Mutating an antibody Fv against a LytTR-type domain

The target is an HTH LytTR-type domain-containing protein from Coriobacteriales.

Target sequence: MMMSTSHLTVQRGSALVRLPLASIIYLESQHHYLVIHTPSGAFRLREKISAYAARLAGEGFTRIHRYYVVNDAWVSRRSAAAVELTTGDQLPVGRRYRL

Starting Fv, numbered sequentially along each chain: VH: EVQLQESGPSLVKPSQTLSLTCSVTGDSINRGVWNWIRKFPGNKLEYMGYITFIDLAEYNPSLESRISITRDTSKNQYYLQLNSVTTEDTATYFCARPYGTFAFAYWGQGTTLTVSS VL: QAVVTQESALTTSPGETVTLTCRSSTGESMEELDTNWVQEKPDHLFTGLIGGTSNRLPGVPARFSGSLIGDKAALTITGAQTEDEAIYFCALGFNIPAVFGGGTKLTVL

Predicted structure:
Amino acid sequence: MMMSTSHLTVQRGSALVRLPLASIIYLESQHHYLVIHTPSGAFRLREKISAYAARLAGEGFTRIHRYYVVNDAWVSRRSAAAVELTTGDQLPVGRRYRL
Amino acid sequence: EVQLQESGPSLVKPSQTLSLTCSVTGDSINRGVWNWIRKFPGNKLEYMGYITFIDLAEYNPSLESRISITRDTSKNQYYLQLNSVTTEDTATYFCARPYGTFAFAYWGQGTTLTVSS
Amino acid sequence: QAVVTQESALTTSPGETVTLTCRSSTGESMEELDTNWVQEKPDHLFTGLIGGTSNRLPGVPARFSGSLIGDKAALTITGAQTEDEAIYFCALGFNIPAVFGGGTKLTVL
């Protein structure tokens, strides 16, 4: 399956960073930071995860926890309590986010 | 134990295409992320790019017009192709694999390529 | 284009504590970046040490630690050993791809 060429553009300092949506593995909320996890590393923005969950709705991203949004393309296994990524990472599914 | 091994020619002429292979054992390239990195004479490292299990590839902008990273899942191998090489492409080339989302955990032994007339 | 700066060389002695640093020339807050540290020994033997700025990778000796100190990321070796003589590179994950520093040659005498 070929992935979309859509991008997420974010401001970091004076620079714009363009991230292909397919390269975003998951988003994480850490206190006042939104952490964007990519294959070449992670970086932090002073943004709220809820705003990005809304912007990425319908783009193959799923909010699984108050602290996590995952890219469905990177999920290898899903259970009621956890998501396993193809990287080997495991992320919890929050009680309010279970189906 | 994951192991990565680079292979390919040790010498190419300017304007030719470099083609290198990374052979992976102890893990499957049908998951995760697979990197190419090179080290120039003088201890400069350059991240070249990656390919993922969904064939998403991203490249260093400085190489974007010349580079291609591909894979063959039946051989558990991934490949680097660099077109139109010059002597400035003389380097040791490494494949590398992350640990989780941490990018540079495991490296191959490297293969040295010289671009010379 | 960002330049990632490291000390070119440092000398220490067995048992001493030494700190290697890494910073971006463009002034980004190091708190907002993930720093990776890798070690190169002769003949091109690279191994990862630290990811996510402070997380030690499996198999890495406990004497290696990563942190932030002021405007820099830091790799600290507490109780240096002779086998720690190597070149240490940091990489900052600004965007895709990451950017490597120039490397610090650590001599242990």

Every structure and binding outcome here is a prediction, with no experimental measurement behind it.

Problem 1. The starting design is our reference. Is VH R31->L predicted to favour binding or disfavour it?

Solution. Disfavour it. In CDR-H1, VH R31 only grazes target T86, and with leucine the complex can no longer be modelled with confidence. So faint a contact does not explain the loss, though an exposed position may prefer a polar side chain.

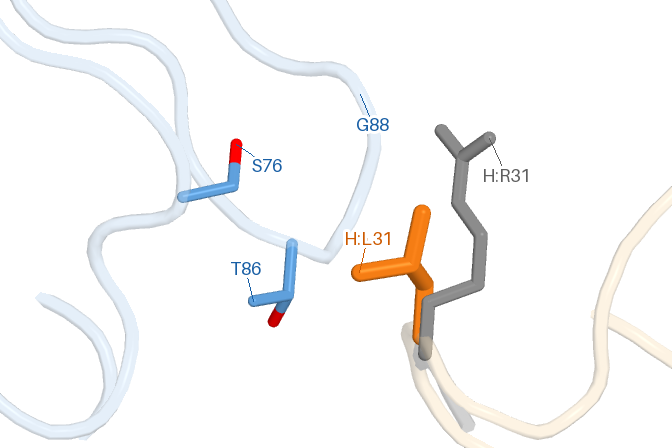
VH R31->L near target S76, T86 and G88, with the old side chain gray, the new one orange and target residues blue. In every panel, a dashed line is a polar contact in that particular model; a bond that most other predictions lack is treated as absent in the text.

Problem 2. Good or bad for predicted binding: VH E58->R?

Solution. Very bad. VH E58, in CDR-H2, rests against target P20, whereas the arginine variant finds no dependable binding arrangement. Proline is uncharged, so the trouble may be the added length, or the effect of reversed charge on the surroundings.

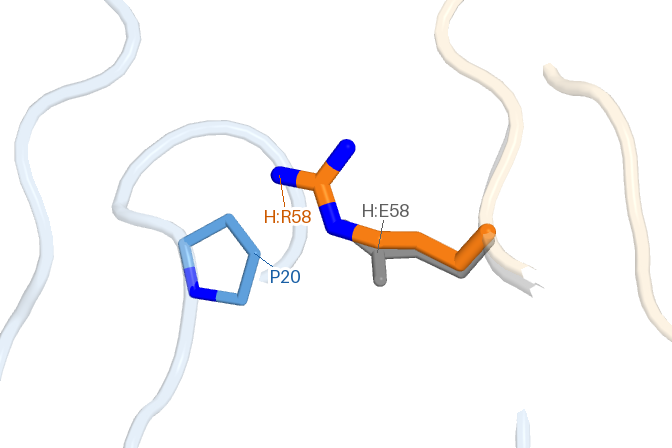
VH E58->R beside target P20, with the variant laid onto the earlier design's pose.

Problem 3. Claim: the VL N95->F variant is a better predicted binder than the reference. Agree or disagree?

Solution. Disagree; it is expected to bind worse. VL N95, in CDR-L3, makes a hydrogen bond involving backbone with target S40. With phenylalanine the placement of the Fv becomes uncertain, perhaps because this loop needs a small polar residue here.

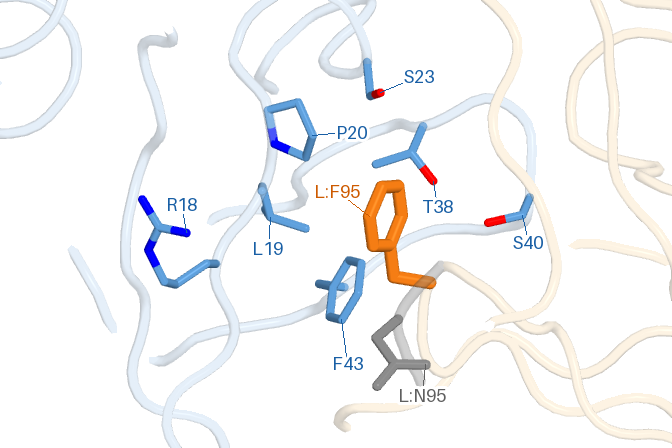
VL N95->F among target L19, P20, S40 and F43.

Problem 4. With VH G32->D and VL G93->K together, is the Fv expected to hold the target more tightly?

Solution. Seemingly not; its grip loosens. VH G32 brushes target T86, and VL G93 brushes target R12, A42 and F43. Both glycines gain bulk and charge, and no reliable complex emerges. Either could be responsible.

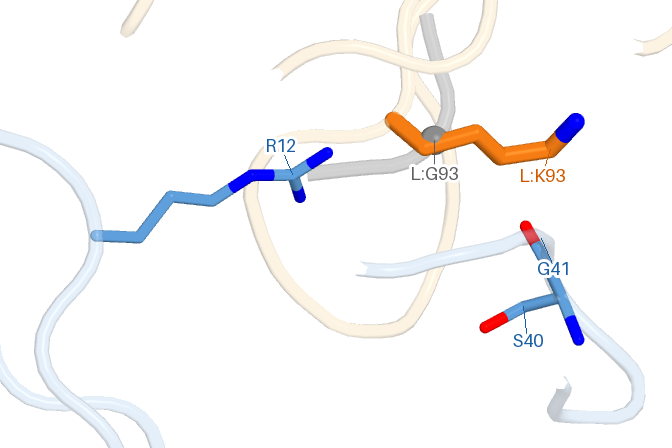
VL G93->K near target R12, S40 and G41.

Problem 5. How does VH G32->K alter predicted recognition of the target?

Solution. Recognition worsens sharply. Lysine replaces the glycine at the edge of target T86, and the binding mode is left unresolved. Variants with either charge here have now lost, which suggests a need for glycine's small size or backbone freedom, although the aspartate was not tested alone.

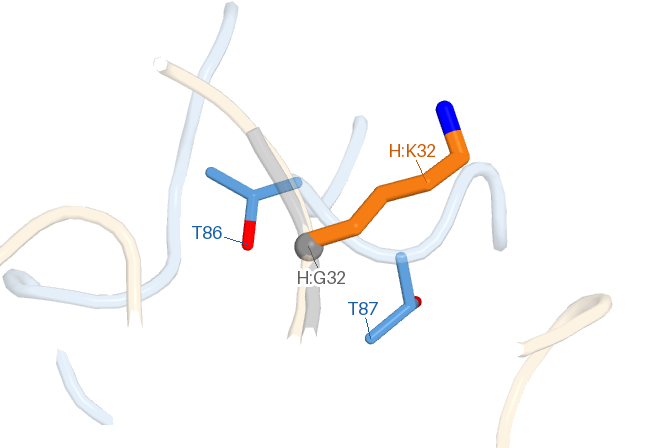
VH G32->K beside target T86 and T87.

Problem 6. Tighter or looser predicted binding after VL E31->D?

Solution. Looser. VL E31, in CDR-L1, lies against target Y33. Aspartate keeps the charge but is one methylene shorter, and yields no trustworthy model. Reach toward the tyrosine plausibly matters, so even a conservative mutation can cost something.

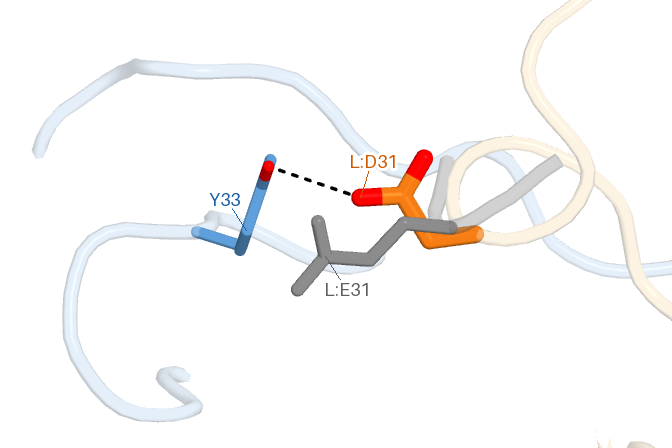
VL E31->D beside target Y33.

Problem 7. Are VH F53->I and VH E58->S together predicted to favour binding or disfavour it?

Solution. Disfavour it strongly. VH F53 sits against target W74 and T86, and VH E58 against target P20. The mutations remove an aromatic face and shorten the glutamate, leaving no convincing docked structure. Lost surface contact is a likely cause, but we cannot apportion it.

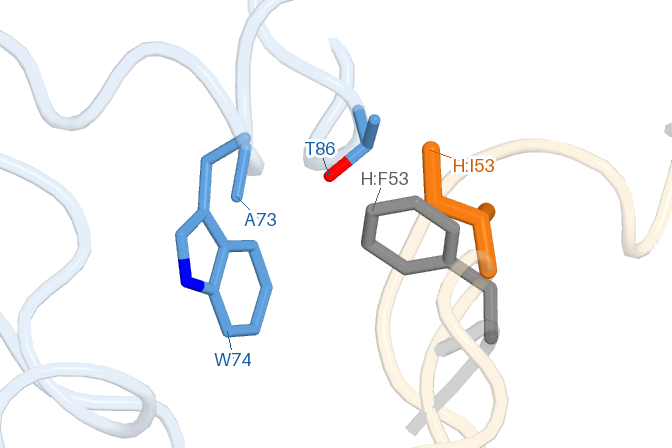
VH F53->I near target A73, W74 and T86.

Problem 8. Good or bad for predicted binding: VL A98->W?

Solution. Very good. In CDR-L3, VL A98 hardly reaches target S40. Tryptophan covers target S40 and G41 and hydrogen-bonds to the backbone of target P39. This small-residue turn leaves its main chain accessible, which probably suits a broad ring carrying an NH donor.

VL D34 also gains contact with target G41 and a hydrogen bond to the backbone of target A42. The gains evidently outweigh what is lost: VL E31 and E32 ease away from target Y33, and VL F94 from target R12. This variant becomes the reference.

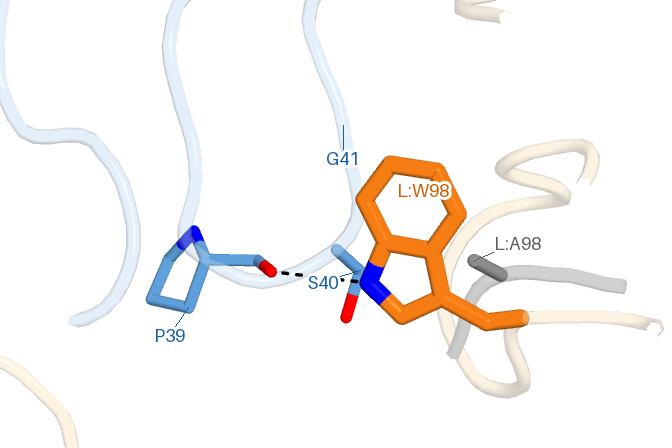
VL A98->W with target P39, S40 and G41.

Problem 9. Claim: the VL L33->D variant is a better predicted binder than the reference. Agree or disagree?

Solution. Disagree; it is expected to bind worse. VL L33 only skims target R12, A42 and R44. Aspartate forms a salt bridge with target R12 and a backbone hydrogen bond with target R44, while VL E28 and G93 gain hydrogen bonds to target S14 and R12, respectively. These additions do not explain the loss. Perhaps stripping water from another carboxylate in an already acidic loop costs more than they repay.

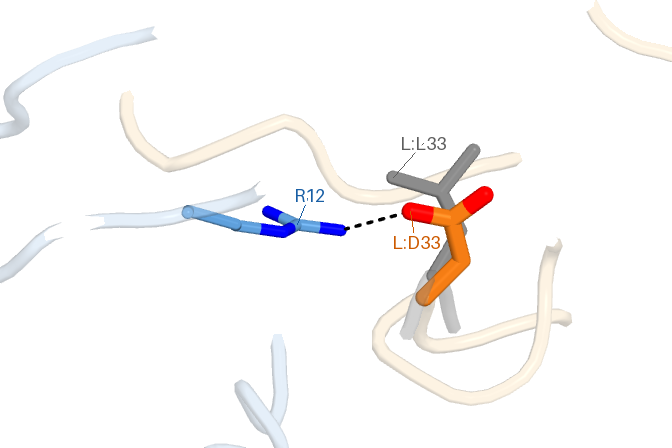
VL L33->D beside target R12.

Problem 10. Is the VL E32->L variant expected to hold the target more tightly?

Solution. Seemingly yes. In the reference, VL E32 makes only glancing contacts around target R12 and R44. Leucine settles against target R12, Y33 and R44, and its backbone hydrogen-bonds to that of R44. Nearby, VL E28 gains a salt bridge with target R12, and VL L33 closes against the same arginine. Arginine has a hydrocarbon stem as well as a charged tip, and leucine probably suits those stems and the tyrosine ring. We carry this mutation into the reference.

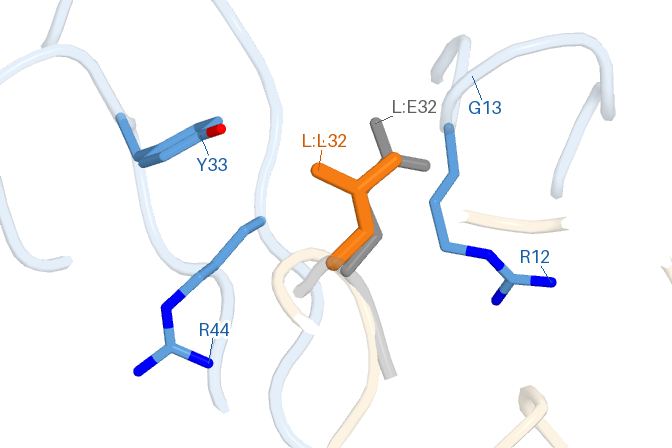
VL E32->L among target R12, G13, Y33 and R44.

Problem 11. How does VH D55->V alter predicted recognition of the target?

Solution. Recognition is essentially unchanged. Neither side chain at this CDR-H2 position keeps a lasting contact with the target, so the extra hydrophobic surface presumably has nothing to bury itself against. The reference stays.

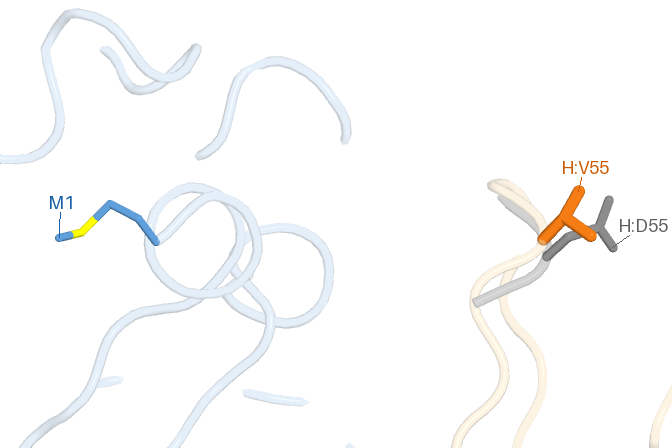
VH D55->V with target M1.

Problem 12. Tighter or looser predicted binding after VL D34->S with VL N95->F?

Solution. Much looser. Serine still touches target A42 but gives up the aspartate's hydrogen bond to that backbone and its contact with target G41. VL N95 touches target V17 in the reference, and phenylalanine extends this to target L19, P20, S40 and F43. VL E31 gains a backbone hydrogen bond with target R44, but VL L32 loses its own, and VH E58 leaves target P20. The ring may gain its contacts by displacing its neighbours, though the serine could be just as much to blame.

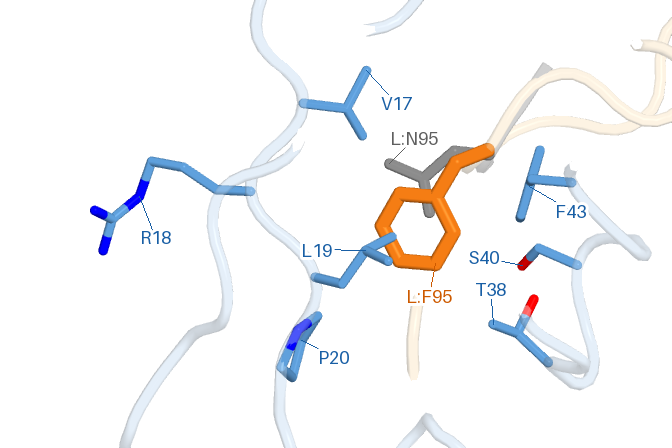
VL N95->F among target V17, L19, P20, S40 and F43.

Problem 13. Is VL L33->P predicted to favour binding or disfavour it?

Solution. Disfavour it. Leucine lies along target R12, while proline keeps no stable contact. Next door, VL L32 loses both target Y33 and its backbone bond with target R44. Proline's rigid ring probably reshapes the loop. Since aspartate also lost here, leucine may be helping to hold CDR-L1 in a useful shape.

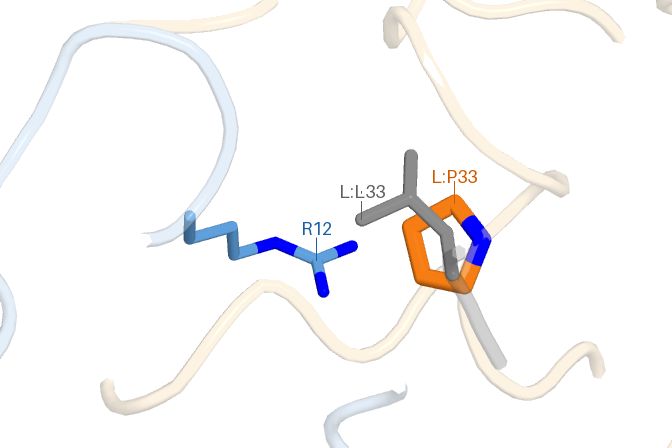
VL L33->P near target R12.

Problem 14. Good or bad for predicted binding: VL E28->I with VL I96->T?

Solution. Neither good nor bad. VL position 28 trades its salt bridge with target R12 for a faint touch, and VL L33 slips off that arginine. At VL position 96, threonine turns a marginal contact with target S40 into a hydrogen bond. The effects may cancel, or both may be small. We keep the reference.

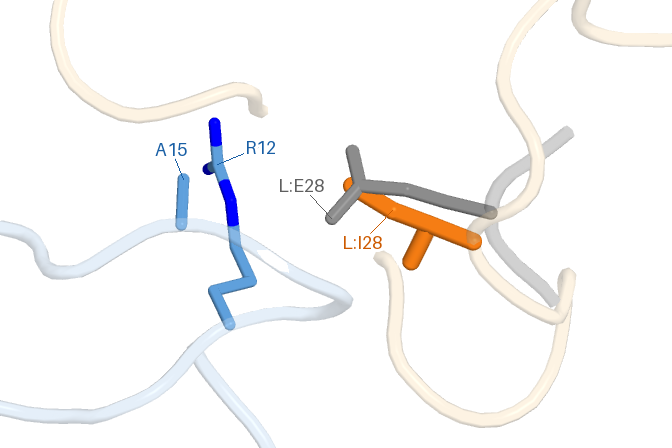
VL E28->I near target R12 and A15.

Problem 15. Claim: the variant with VH Y50->R and VL N95->V is a better predicted binder than the reference. Agree or disagree?

Solution. Disagree; it is expected to bind far worse. VH Y50, in CDR-H2, leans on target P39, and VL N95 on target V17. After both mutations, the Fv cannot be placed reliably. Aromatic rings pair well with proline, and branched valine may fit the asparagine's loop poorly, so both are suspects.

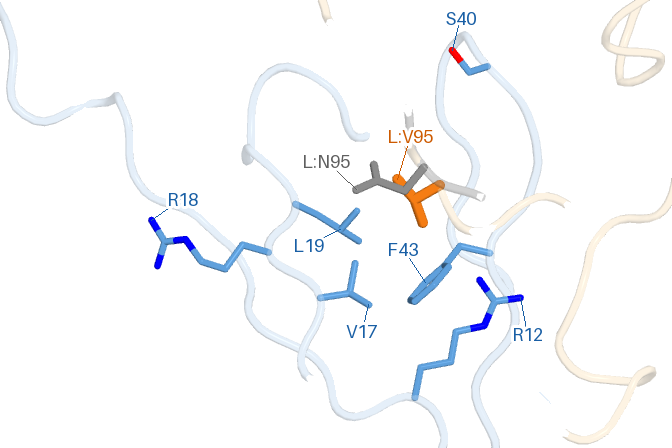
VL N95->V among target V17, L19, S40 and F43.

Problem 16. With VH L56->F and VH G100->E together, is the Fv expected to hold the target more tightly?

Solution. Seemingly yes, by a wide margin. Phenylalanine keeps the leucine's contacts with target A22 and S23 and adds target P20, a natural partner for a ring. In CDR-H3, glutamate gives up the glycine's backbone-to-backbone hydrogen bond with target T87 and lies against target D89, despite their like charges.

Meanwhile VH G32 gains a backbone hydrogen bond with target T86, and VH T101 meets target H37 and hydrogen-bonds to it. The glutamate may help seat its loop, or may be a cost that the phenylalanine covers. Neither is tested alone, and both enter the reference.

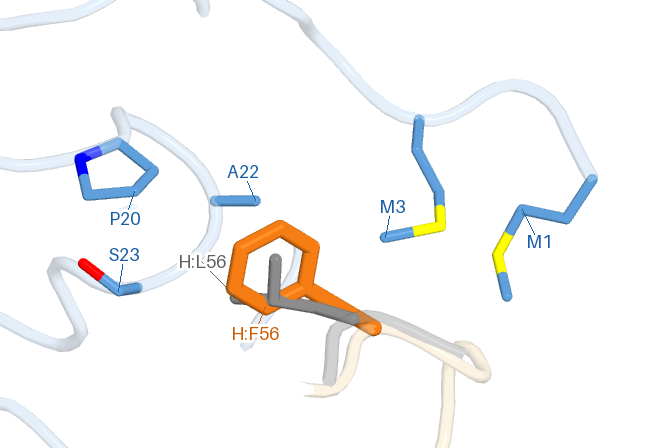
VH L56->F near target M3, P20, A22 and S23.

Problem 17. How do VH Y50->K and VL D34->T together alter predicted recognition of the target?

Solution. Recognition worsens greatly. The mutations remove the ring on target P39 and the carboxylate that touches target G41 and bonds to the backbone of target A42. No credible complex results. Every variant altering either position has lost heavily, though always with a second mutation present.

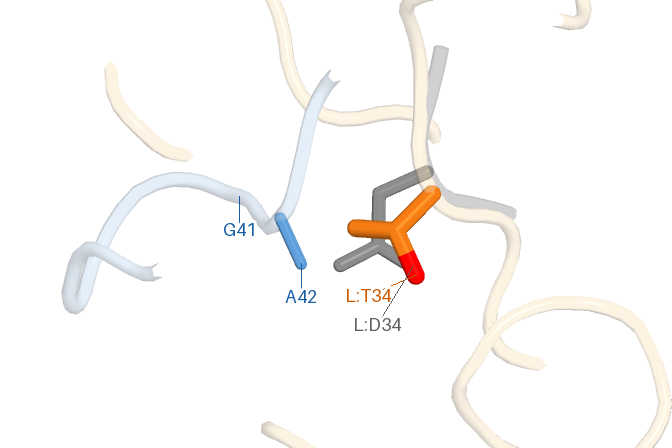
VL D34->T near target G41 and A42, with the variant laid onto the earlier design's pose.

The best design is therefore the reference from trial 16, carrying VH L56->F, VH G100->E, VL E32->L and VL A98->W. It is predicted to bind far better than the start, with a confidently modelled interface.

Final sequence: VH: EVQLQESGPSLVKPSQTLSLTCSVTGDSINRGVWNWIRKFPGNKLEYMGYITFIDFAEYNPSLESRISITRDTSKNQYYLQLNSVTTEDTATYFCARPYETFAFAYWGQGTTLTVSS VL: QAVVTQESALTTSPGETVTLTCRSSTGESMELLDTNWVQEKPDHLFTGLIGGTSNRLPGVPARFSGSLIGDKAALTITGAQTEDEAIYFCALGFNIPWVFGGGTKLTVL

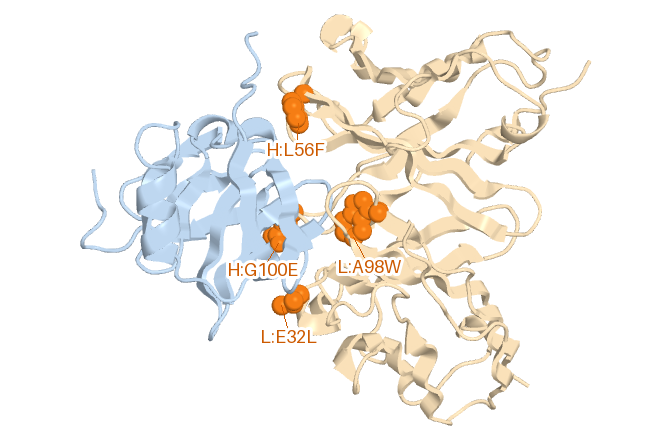
The whole final complex, with the target pale blue, the binder pale orange and side chains that differ from the start as orange spheres.

What does this target want? Around target P39 to A42, the predictions favour tryptophan at VL 98, offering both a broad surface and a hydrogen bond, with VL D34 and VH Y50 retained. Along target R12, Y33 and R44, they favour leucines at VL 32 and 33, with the longer acid at VL 31 reaching the tyrosine. VL N95 fares better than the hydrophobic replacements tried, even though it ends up beside target V17, L19 and F43.

On the VH side, the favoured design sets V33, T52 and F53 against target W74, and R31 and G32 beside target T86, while VH T101 bonds to target H37. VH F56 by target P20 and VH E100 by target D89 are supported only as a pair.

The predictions argue against adding bulk and charge at VH 32, arginine at VH 58, and aspartate or proline at VL 33. More tentatively, they discourage exchanging the interface aromatics for basic or smaller residues. Extra contacts alone are no assurance of stronger predicted binding; the favoured side chains appear to fit the target's surface while keeping the neighbouring backbone hydrogen bonds.